# Helical minibinder variants against ribosomal protein uL18

The site on large ribosomal subunit protein uL18 from Aeropyrum pernix posed a mixed chemical problem. Its exposed strands carried aromatic and aliphatic side chains, while arginines, lysines and glutamates lay close together among and around them. A charged binder residue reaching for one partner could easily end up beside a charge of its own sign.

Target sequence: MGRGPRYRVPLRRRREGKTNYYRRFRLVKSGKPRMAVRISNEYLWVQFLEARIEGDRVIAAAHSRELIKKFGWKGDGNNTCAAYLTGYLAGLRALEKGVREAVLDVGLHKPVKGSRVFAALKGALDAGVEIPHSEEILPGDERVRCEHIAQWAEALKEENAELYQRQFSRYLDRGLNPEELPGHVEEVKKAIEEAYKHVAEETAAEGEEVEVKA

Starting binder, 72 residues in two helices: HFSEEEKEEIREEIIEIAEEAIEILSRIMEVIIDMIEDGDDPEEIADEIEEFYEIAYNYIRQLEFYAELLQQ

Folding the sequences together gives this model.
Amino acid sequence: MGRGPRYRVPLRRRREGKTNYYRRFRLVKSGKPRMAVRISNEYLWVQFLEARIEGDRVIAAAHSRELIKKFGWKGDGNNTCAAYLTGYLAGLRALEKGVREAVLDVGLHKPVKGSRVFAALKGALDAGVEIPHSEEILPGDERVRCEHIAQWAEALKEENAELYQRQFSRYLDRGLNPEELPGHVEEVKKAIEEAYKHVAEETAAEGEEVEVKA
Amino acid sequence: HFSEEEKEEIREEIIEIAEEAIEILSRIMEVIIDMIEDGDDPEEIADEIEEFYEIAYNYIRQLEFYAELLQQ
């Protein structure tokens, strides 16, 4: 079971009364969609959910394995860059479904992997989804582009080539020099953007304010 | 019990839920299939199968709810 199963709502029968059915049908949708991030040992999900009668509905989602399979990502599936790119993909899919606003769902306890959760948030924000947050929680551009990894790789290549080969063997086996990660992040982001160019163009054309009409 | 206009709204909601379910569940199943083909960690695969089940269960319950409304 992943993090935070939505209200494990057991058997809720809807045969309580006729007026209750009508009122529930008209009033089922409440609140803004929630953005949730689930991180595993190797991958992550970003999901946009709405509370509906009989449970949550996932209205848009992206999995970091899609970055690898569909967009040519050669990095790890659960690091800060992957979280950013997955959040960007999920955010574009959310906009495609008409989700202009959401709230971040951090669960009941502090997120153990908060920096990746906030990287995914930054990706959704960059896609154009309005999500309330404090600017100080967002990772810097250098973190979501993996510049810190690239700088370390460049330094290590100069100082200790054997350790460089050992520490970055997974990247090198995939055909990616780790010092080139920032450019690779941009390549994958562009591939995602091209796949959703209609959504990105529409958001930009609406000007400074993106409104979700009720 | 419901007007014909209200029944049409219910039918449209059923179609929307079904179309969402096809899209989301297919995406999850595609991920699962890719993991199996590539020999990913069985625990990762099992976690995704549980995610698939949970999401599918919610869609099924919602479809049942709206289908019952049409029987009134």

All structures and binding outcomes here came from computational prediction, and none was measured in an experiment. Each mutant was built on and compared with the reference, meaning the best design up to that point.

## Arg27His + Asp41Lys

The Arg27His + Asp41Lys mutant was superior by the score and became the reference. In the first helix, Arg27 had paired with target Glu66 but lay near the positive target residues Lys70 and Arg93. Histidine hydrogen-bonded to the same glutamate and rested against target Trp45. In the connecting loop, Lys41 replaced a like-charge approach to target Glu42 with a salt bridge. Reduced repulsion probably helped, although the swaps came together and the binder also shifted.

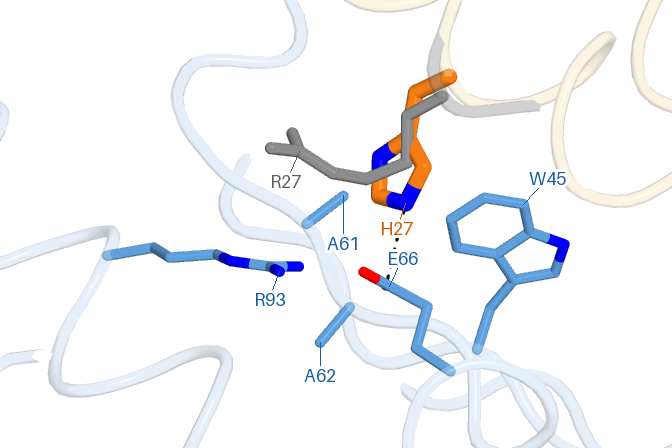
Arg27His with target Trp45, Glu66 and Arg93; the old side chain is gray, the new one orange and the target residues blue. Here and below, any dashes link polar atoms that lie close in one sampled model; only those that persist from model to model count as bonds in the text.

## His27Leu + Asn58Gly + Phe65Tyr + Glu68Asn

Combining His27Leu + Asn58Gly + Phe65Tyr + Glu68Asn gave a mutant far inferior by the score. Leu27 lost the hydrogen bond to target Glu66, Gly58 lost one to the backbone of target Asp56, and Tyr65 left target Tyr21 as the binder moved. Position 68 had no lasting contact either way. Glycine may have destabilized the second helix, but it was not tested alone.

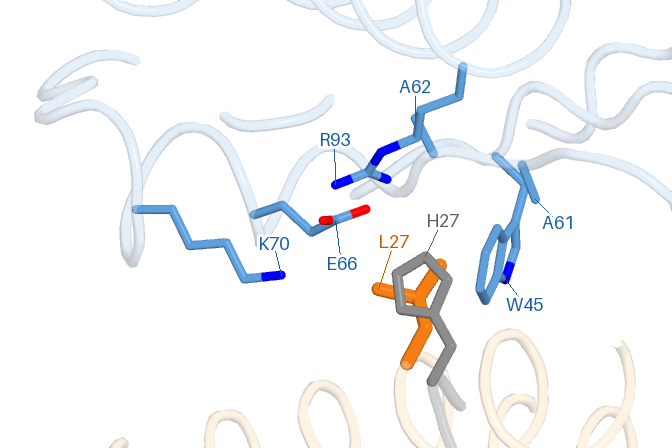
His27Leu beside target Trp45, Ala61 and Glu66.

## Glu51Ile + Asn58Ser

Glu51Ile + Asn58Ser left the score about level, so the reference stayed. In the second helix, Ile51 traded a salt bridge to target Arg38 and a hydrogen bond to target Gln47 for packing against that arginine. Ser58 only grazed the target backbone to which asparagine had bonded. These polar contacts seemed either dispensable or offset by new contacts.

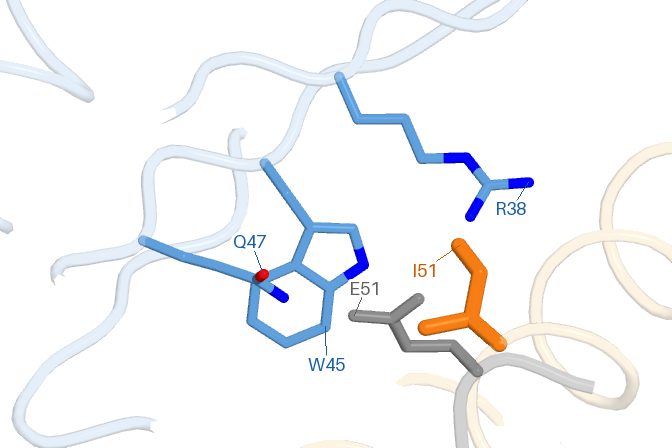
Glu51Ile with target Arg38, Trp45 and Gln47.

## Ile10Leu + Glu20Tyr + Glu30Asp + Gln62His

By the score, Ile10Leu + Glu20Tyr + Glu30Asp + Gln62His was far inferior. The binder could not be placed reliably, leaving its new contacts unknown. In the reference, Ile10 and Glu30 had made little contact, Glu20 had paired with target Arg57, and Gln62 had hydrogen-bonded to target Arg57 and the Asp56 backbone. A rigid ring failing to reproduce glutamine's bonds was one possible cause.

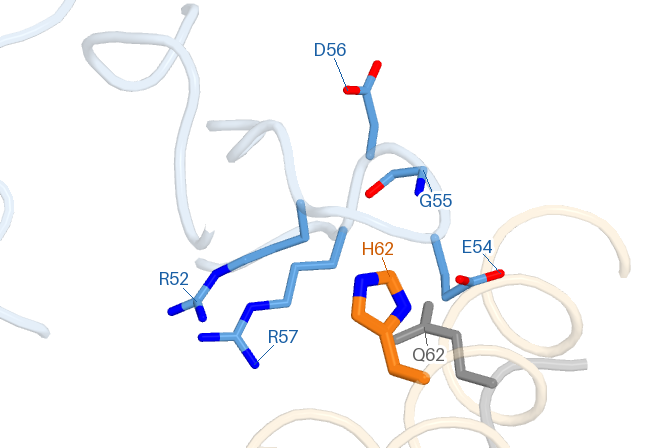
Gln62His near target Glu54, Gly55, Asp56 and Arg57.

## Val31Ile + Phe65Tyr

Val31Ile + Phe65Tyr roughly tied with the reference and was not kept. Ile31 lay against target Trp45 and His63 as valine had, suggesting room for an extra carbon. Tyr65 retained phenylalanine's contacts with target Ile53 and Glu54 but lost target Tyr21.

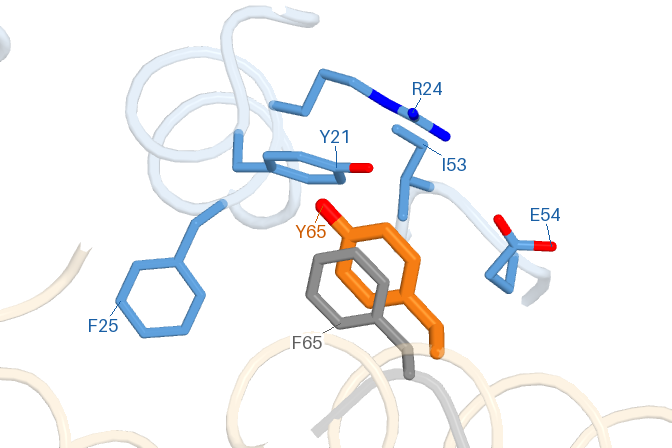
Phe65Tyr among target Tyr21, Ile53 and Glu54.

## Glu37Gln + Gln72Ile

The score was essentially unchanged by Glu37Gln + Gln72Ile, and neither swap was retained. Neither original residue had held a steady contact. Gln37 now brushed target Lys69, and Ile72 met target Tyr21. A nonpolar contact at the end of the chain may have been too mobile to add much.

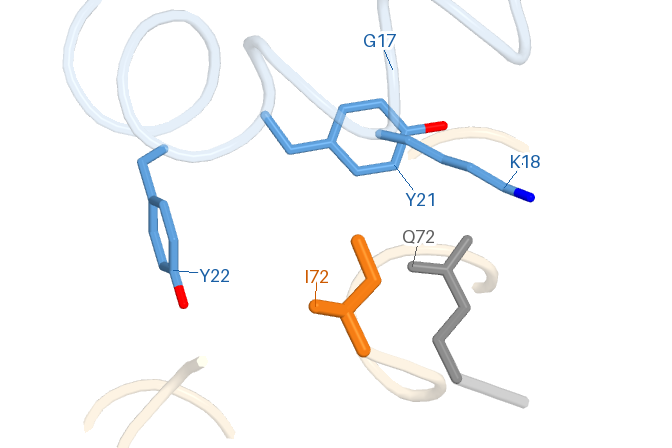
Gln72Ile near target Lys18, Tyr21 and Tyr22.

## Glu16Tyr + Asp38Glu + Glu44Asp + Phe65Tyr

The mutant carrying Glu16Tyr + Asp38Glu + Glu44Asp + Phe65Tyr was far inferior by the score and gave no dependable complex. Previously, Asp38 had bridged target Arg65 and Lys69, and Glu44 had hydrogen-bonded to the target loop from Ser40 to Glu42. Both swaps preserved charge but altered reach, which may have mattered. Glu16 had only skimmed target Arg52, though a bulky ring there could also have interfered. Phe65Tyr had already been tolerated in another combination.

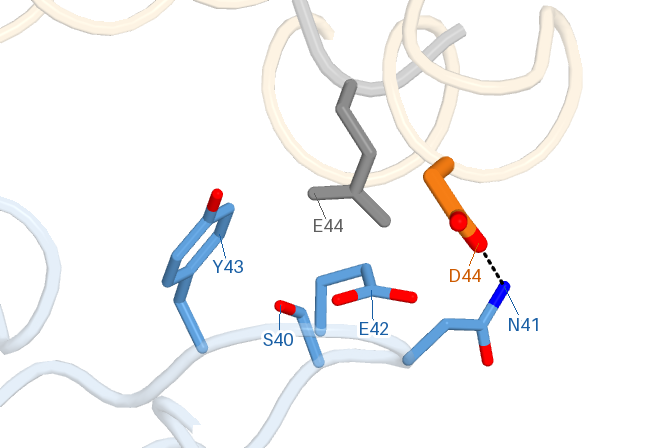
Glu44Asp at the target loop from Ser40 to Tyr43.

## His27Leu

On its own, His27Leu scored about the same as the reference, which stayed in place. Leucine gave up the hydrogen bond to target Glu66 while packing against target Trp45, Ala61 and Glu66. That bond therefore appeared optional, and this swap alone did not account for the earlier large drop.

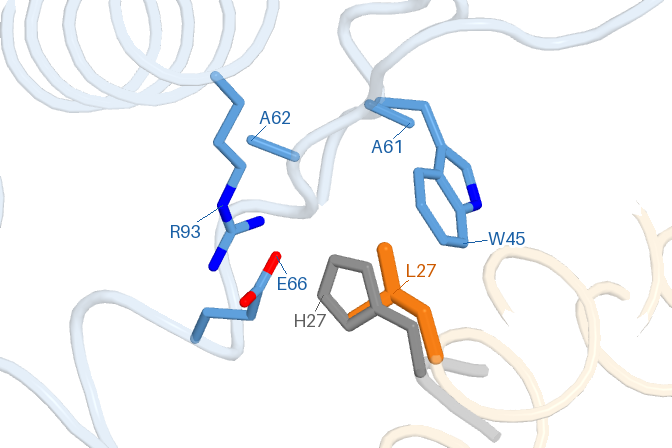
His27Leu with target Trp45, Ala61, Glu66 and Arg93.

## Asp40Met + Asn58Phe

Asp40Met + Asn58Phe proved far inferior by the score, and its position on the target was uncertain. In the binder's loop, Asp40 had formed a hydrogen bond to target Tyr43 and a salt bridge to target Arg65, which methionine was ill suited to replace. Phe58 put a large ring where asparagine had met the backbone of target Asp56. Lost polar pairing, crowding or both could have been responsible.

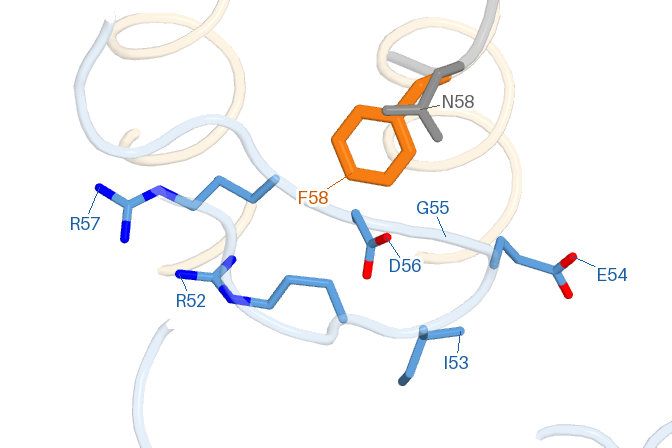
Asn58Phe beside target Glu54, Gly55 and Asp56.

## Phe2Tyr + Gln62Asn

With Phe2Tyr + Gln62Asn, the design was far inferior by the score. Tyr2 stayed against target Tyr22, as phenylalanine had. Asn62, one carbon shorter than glutamine, lost the hydrogen bonds to target Asp56 and Arg57 and bonded to the backbone of target Glu54 instead. Salt bridges along the first helix also rearranged. Position 62 was the likelier cause, though the swaps were not separated.

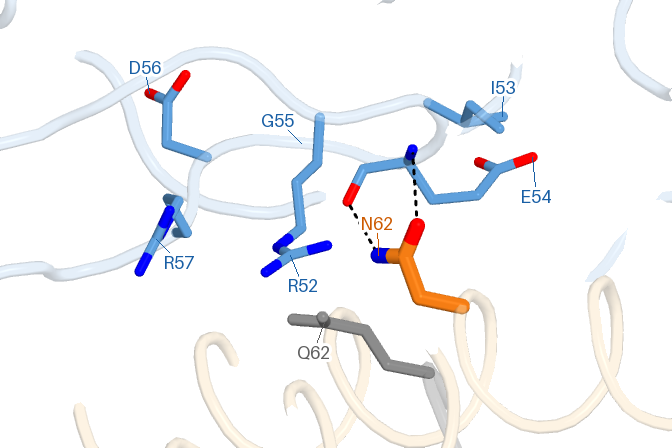
Gln62Asn with target Arg52, Glu54, Asp56 and Arg57.

## His27Leu + Glu44Asp + Glu48Met + Phe65Tyr

His27Leu + Glu44Asp + Glu48Met + Phe65Tyr came out about even and was not carried forward. Leu27 lost its hydrogen bond to target Glu66, Asp44 those to the target's Ser40 loop, and Met48 those to target Trp45 and His63. The binder shifted, and Tyr65 bonded to the backbone of target Phe25. The contacts did not explain why so many losses cost so little.

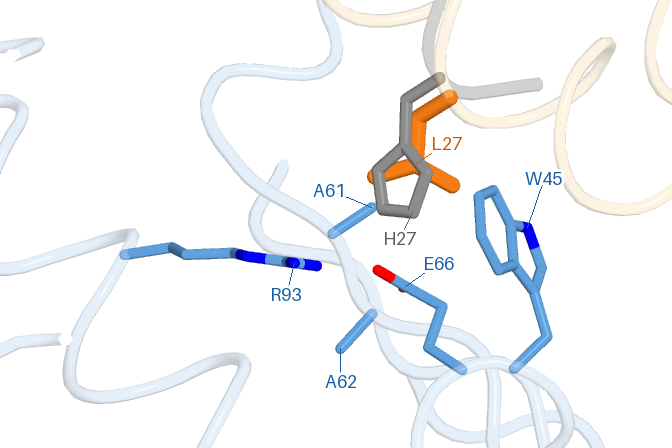
His27Leu near target Trp45, Glu66 and Arg93.

## Glu13Gln + Ile28Gln + Glu44Met + Arg61Lys

The score ranked Glu13Gln + Ile28Gln + Glu44Met + Arg61Lys far inferior, and no trustworthy placement emerged. Gln13 removed a charge that had paired with target Arg52 and Arg57, while Gln28 put a polar group where isoleucine had covered target Trp45. Met44 lacked the oxygens that had engaged the target's Ser40 loop, and Lys61 reshaped the partner of target Glu54. Any of these could have contributed.

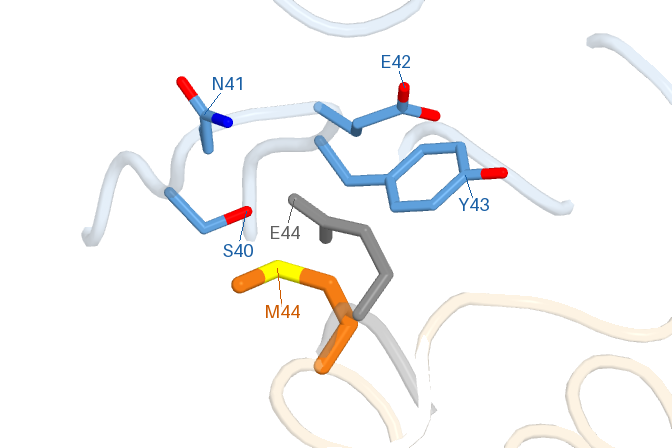
Glu44Met beside target Ser40, Asn41, Glu42 and Tyr43.

## Asp47Ser

Asp47Ser was slightly superior by the score and became the reference. In the second helix, aspartate had scarcely reached target Ser40, and serine made no persistent contact. A salt bridge between binder Glu54 and target Arg38 also disappeared, so the contacts offered no clear reason for the small gain.

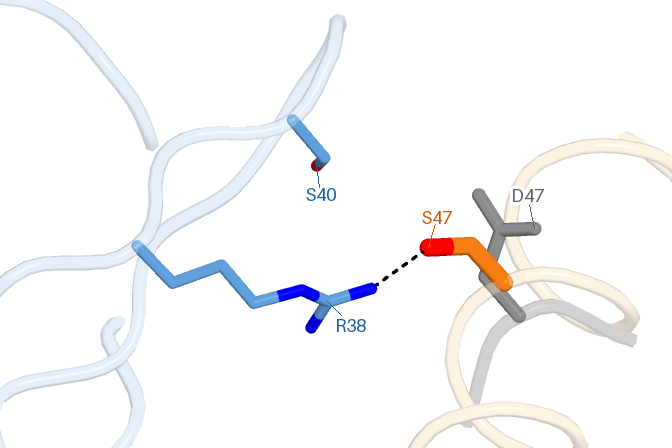
Asp47Ser with target Arg38 and Ser40.

## Glu20Ile + Ser47Glu + Glu48Thr + Glu51Ile

The Glu20Ile + Ser47Glu + Glu48Thr + Glu51Ile mutant was superior by the score, and all four swaps entered the reference. Ile20 exchanged a salt bridge with target Arg57 for packing against target Ile59 and Lys97. Glu47 reached target Ser40, while Thr48 gave up hydrogen bonds to target Trp45 and His63. Ile51 lost its polar contacts and lay against target Arg38 and Trp45.

Nonpolar side chains plausibly suited these strands better than glutamates, which are costly to remove from water. No single swap could be credited, and Glu51Ile had earlier brought no gain alongside Asn58Ser.

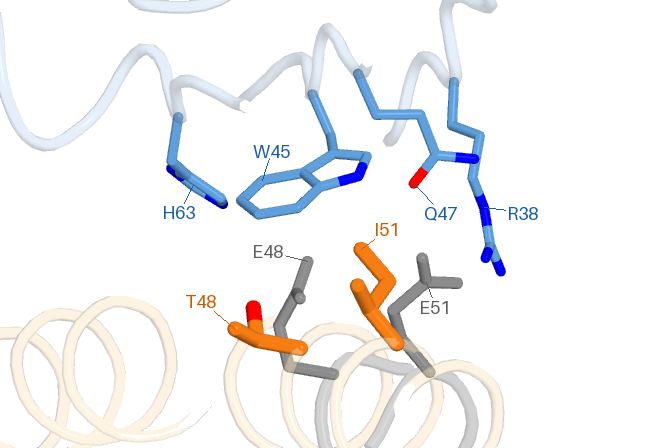
Glu51Ile and Glu48Thr with target Arg38, Trp45, Gln47 and His63.

## His27Ile + Asn58Ser

His27Ile + Asn58Ser made little difference to the score and was set aside. In this reference, His27 had hydrogen-bonded to target Glu66 and Arg93; isoleucine kept only the packing against the glutamate. Ser58 preserved the bond to the backbone of target Asp56. Both positions again seemed to allow some latitude.

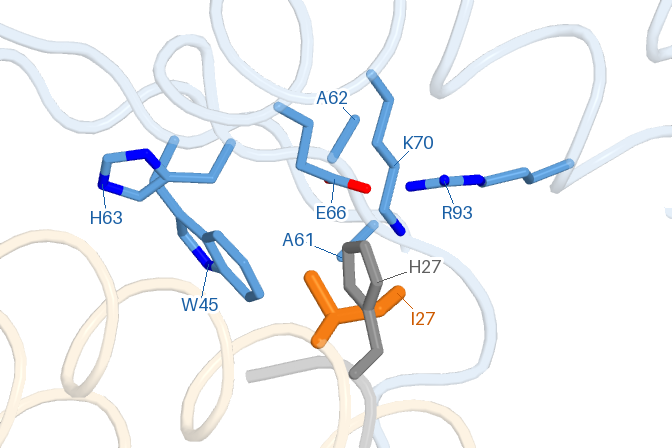
His27Ile among target Trp45, Glu66, Lys70 and Arg93.

## Lys41Asp

The reversion Lys41Asp was about level by the score, so the reference kept lysine. Aspartate turned the salt bridge with target Glu42 back into a like-charge approach, perhaps at little cost because water screened these loop charges. This hinted that Arg27His had mattered more in the first mutant, although the surrounding sequence had since changed.

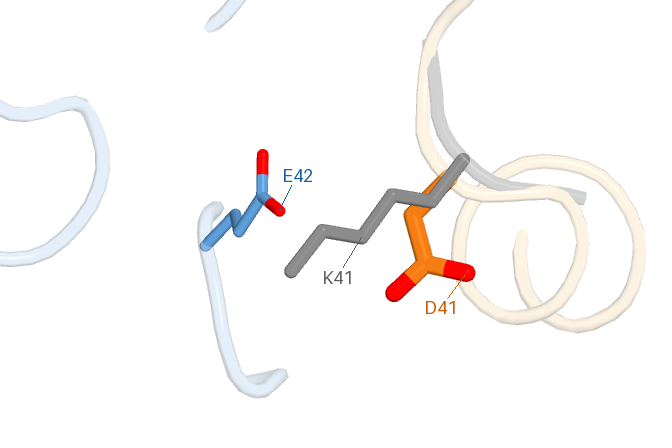
Lys41Asp beside target Glu42.

## Glu20Ile + Arg27His + Asp41Lys + Asp47Glu + Glu48Thr + Glu51Ile

The best design overall carried these six swaps. It was far superior to the start by the score, and its interface was predicted with confidence.

Final sequence: HFSEEEKEEIREEIIEIAEIAIEILSHIMEVIIDMIEDGDKPEEIAETIEIFYEIAYNYIRQLEFYAELLQQ

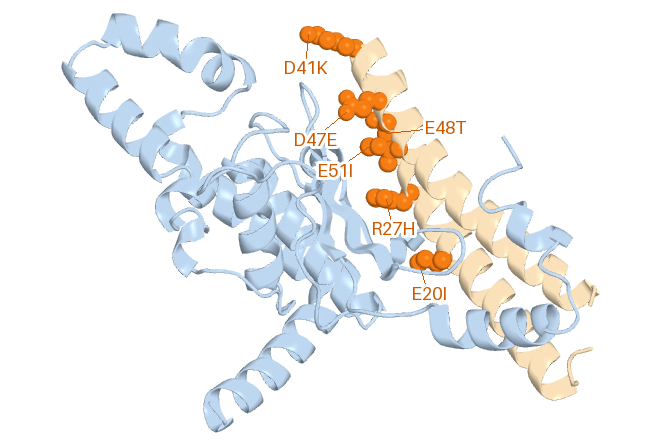
The whole final complex, with the target pale blue, the binder pale orange and side chains that differ from the start as orange spheres.

## What the predictions favored

The predictions favored a nonpolar center, with binder isoleucines 20, 24, 28, 51 and 55 covering target Trp45 and the strand from Val58 to Ala60. Binder Phe65, Tyr66 and Leu69 extended this packing to target Tyr21, Phe25 and Ile53. At binder position 27, histidine, leucine and isoleucine performed similarly, suggesting that avoiding a positive charge mattered more than making a hydrogen bond.

Around that center, the favored designs kept binder Gln62 bonded to target Asp56 and Arg57, and acidic residues at binder positions 13, 38 and 40 facing target arginines. Position 58 accepted a small polar side chain, and position 41 either charge. The changes to avoid were replacing Gln62, altering those acidic anchors, making position 28 polar, and placing glycine or a large ring at position 58. Each of these cautions came from mutants with several swaps and remained an inference.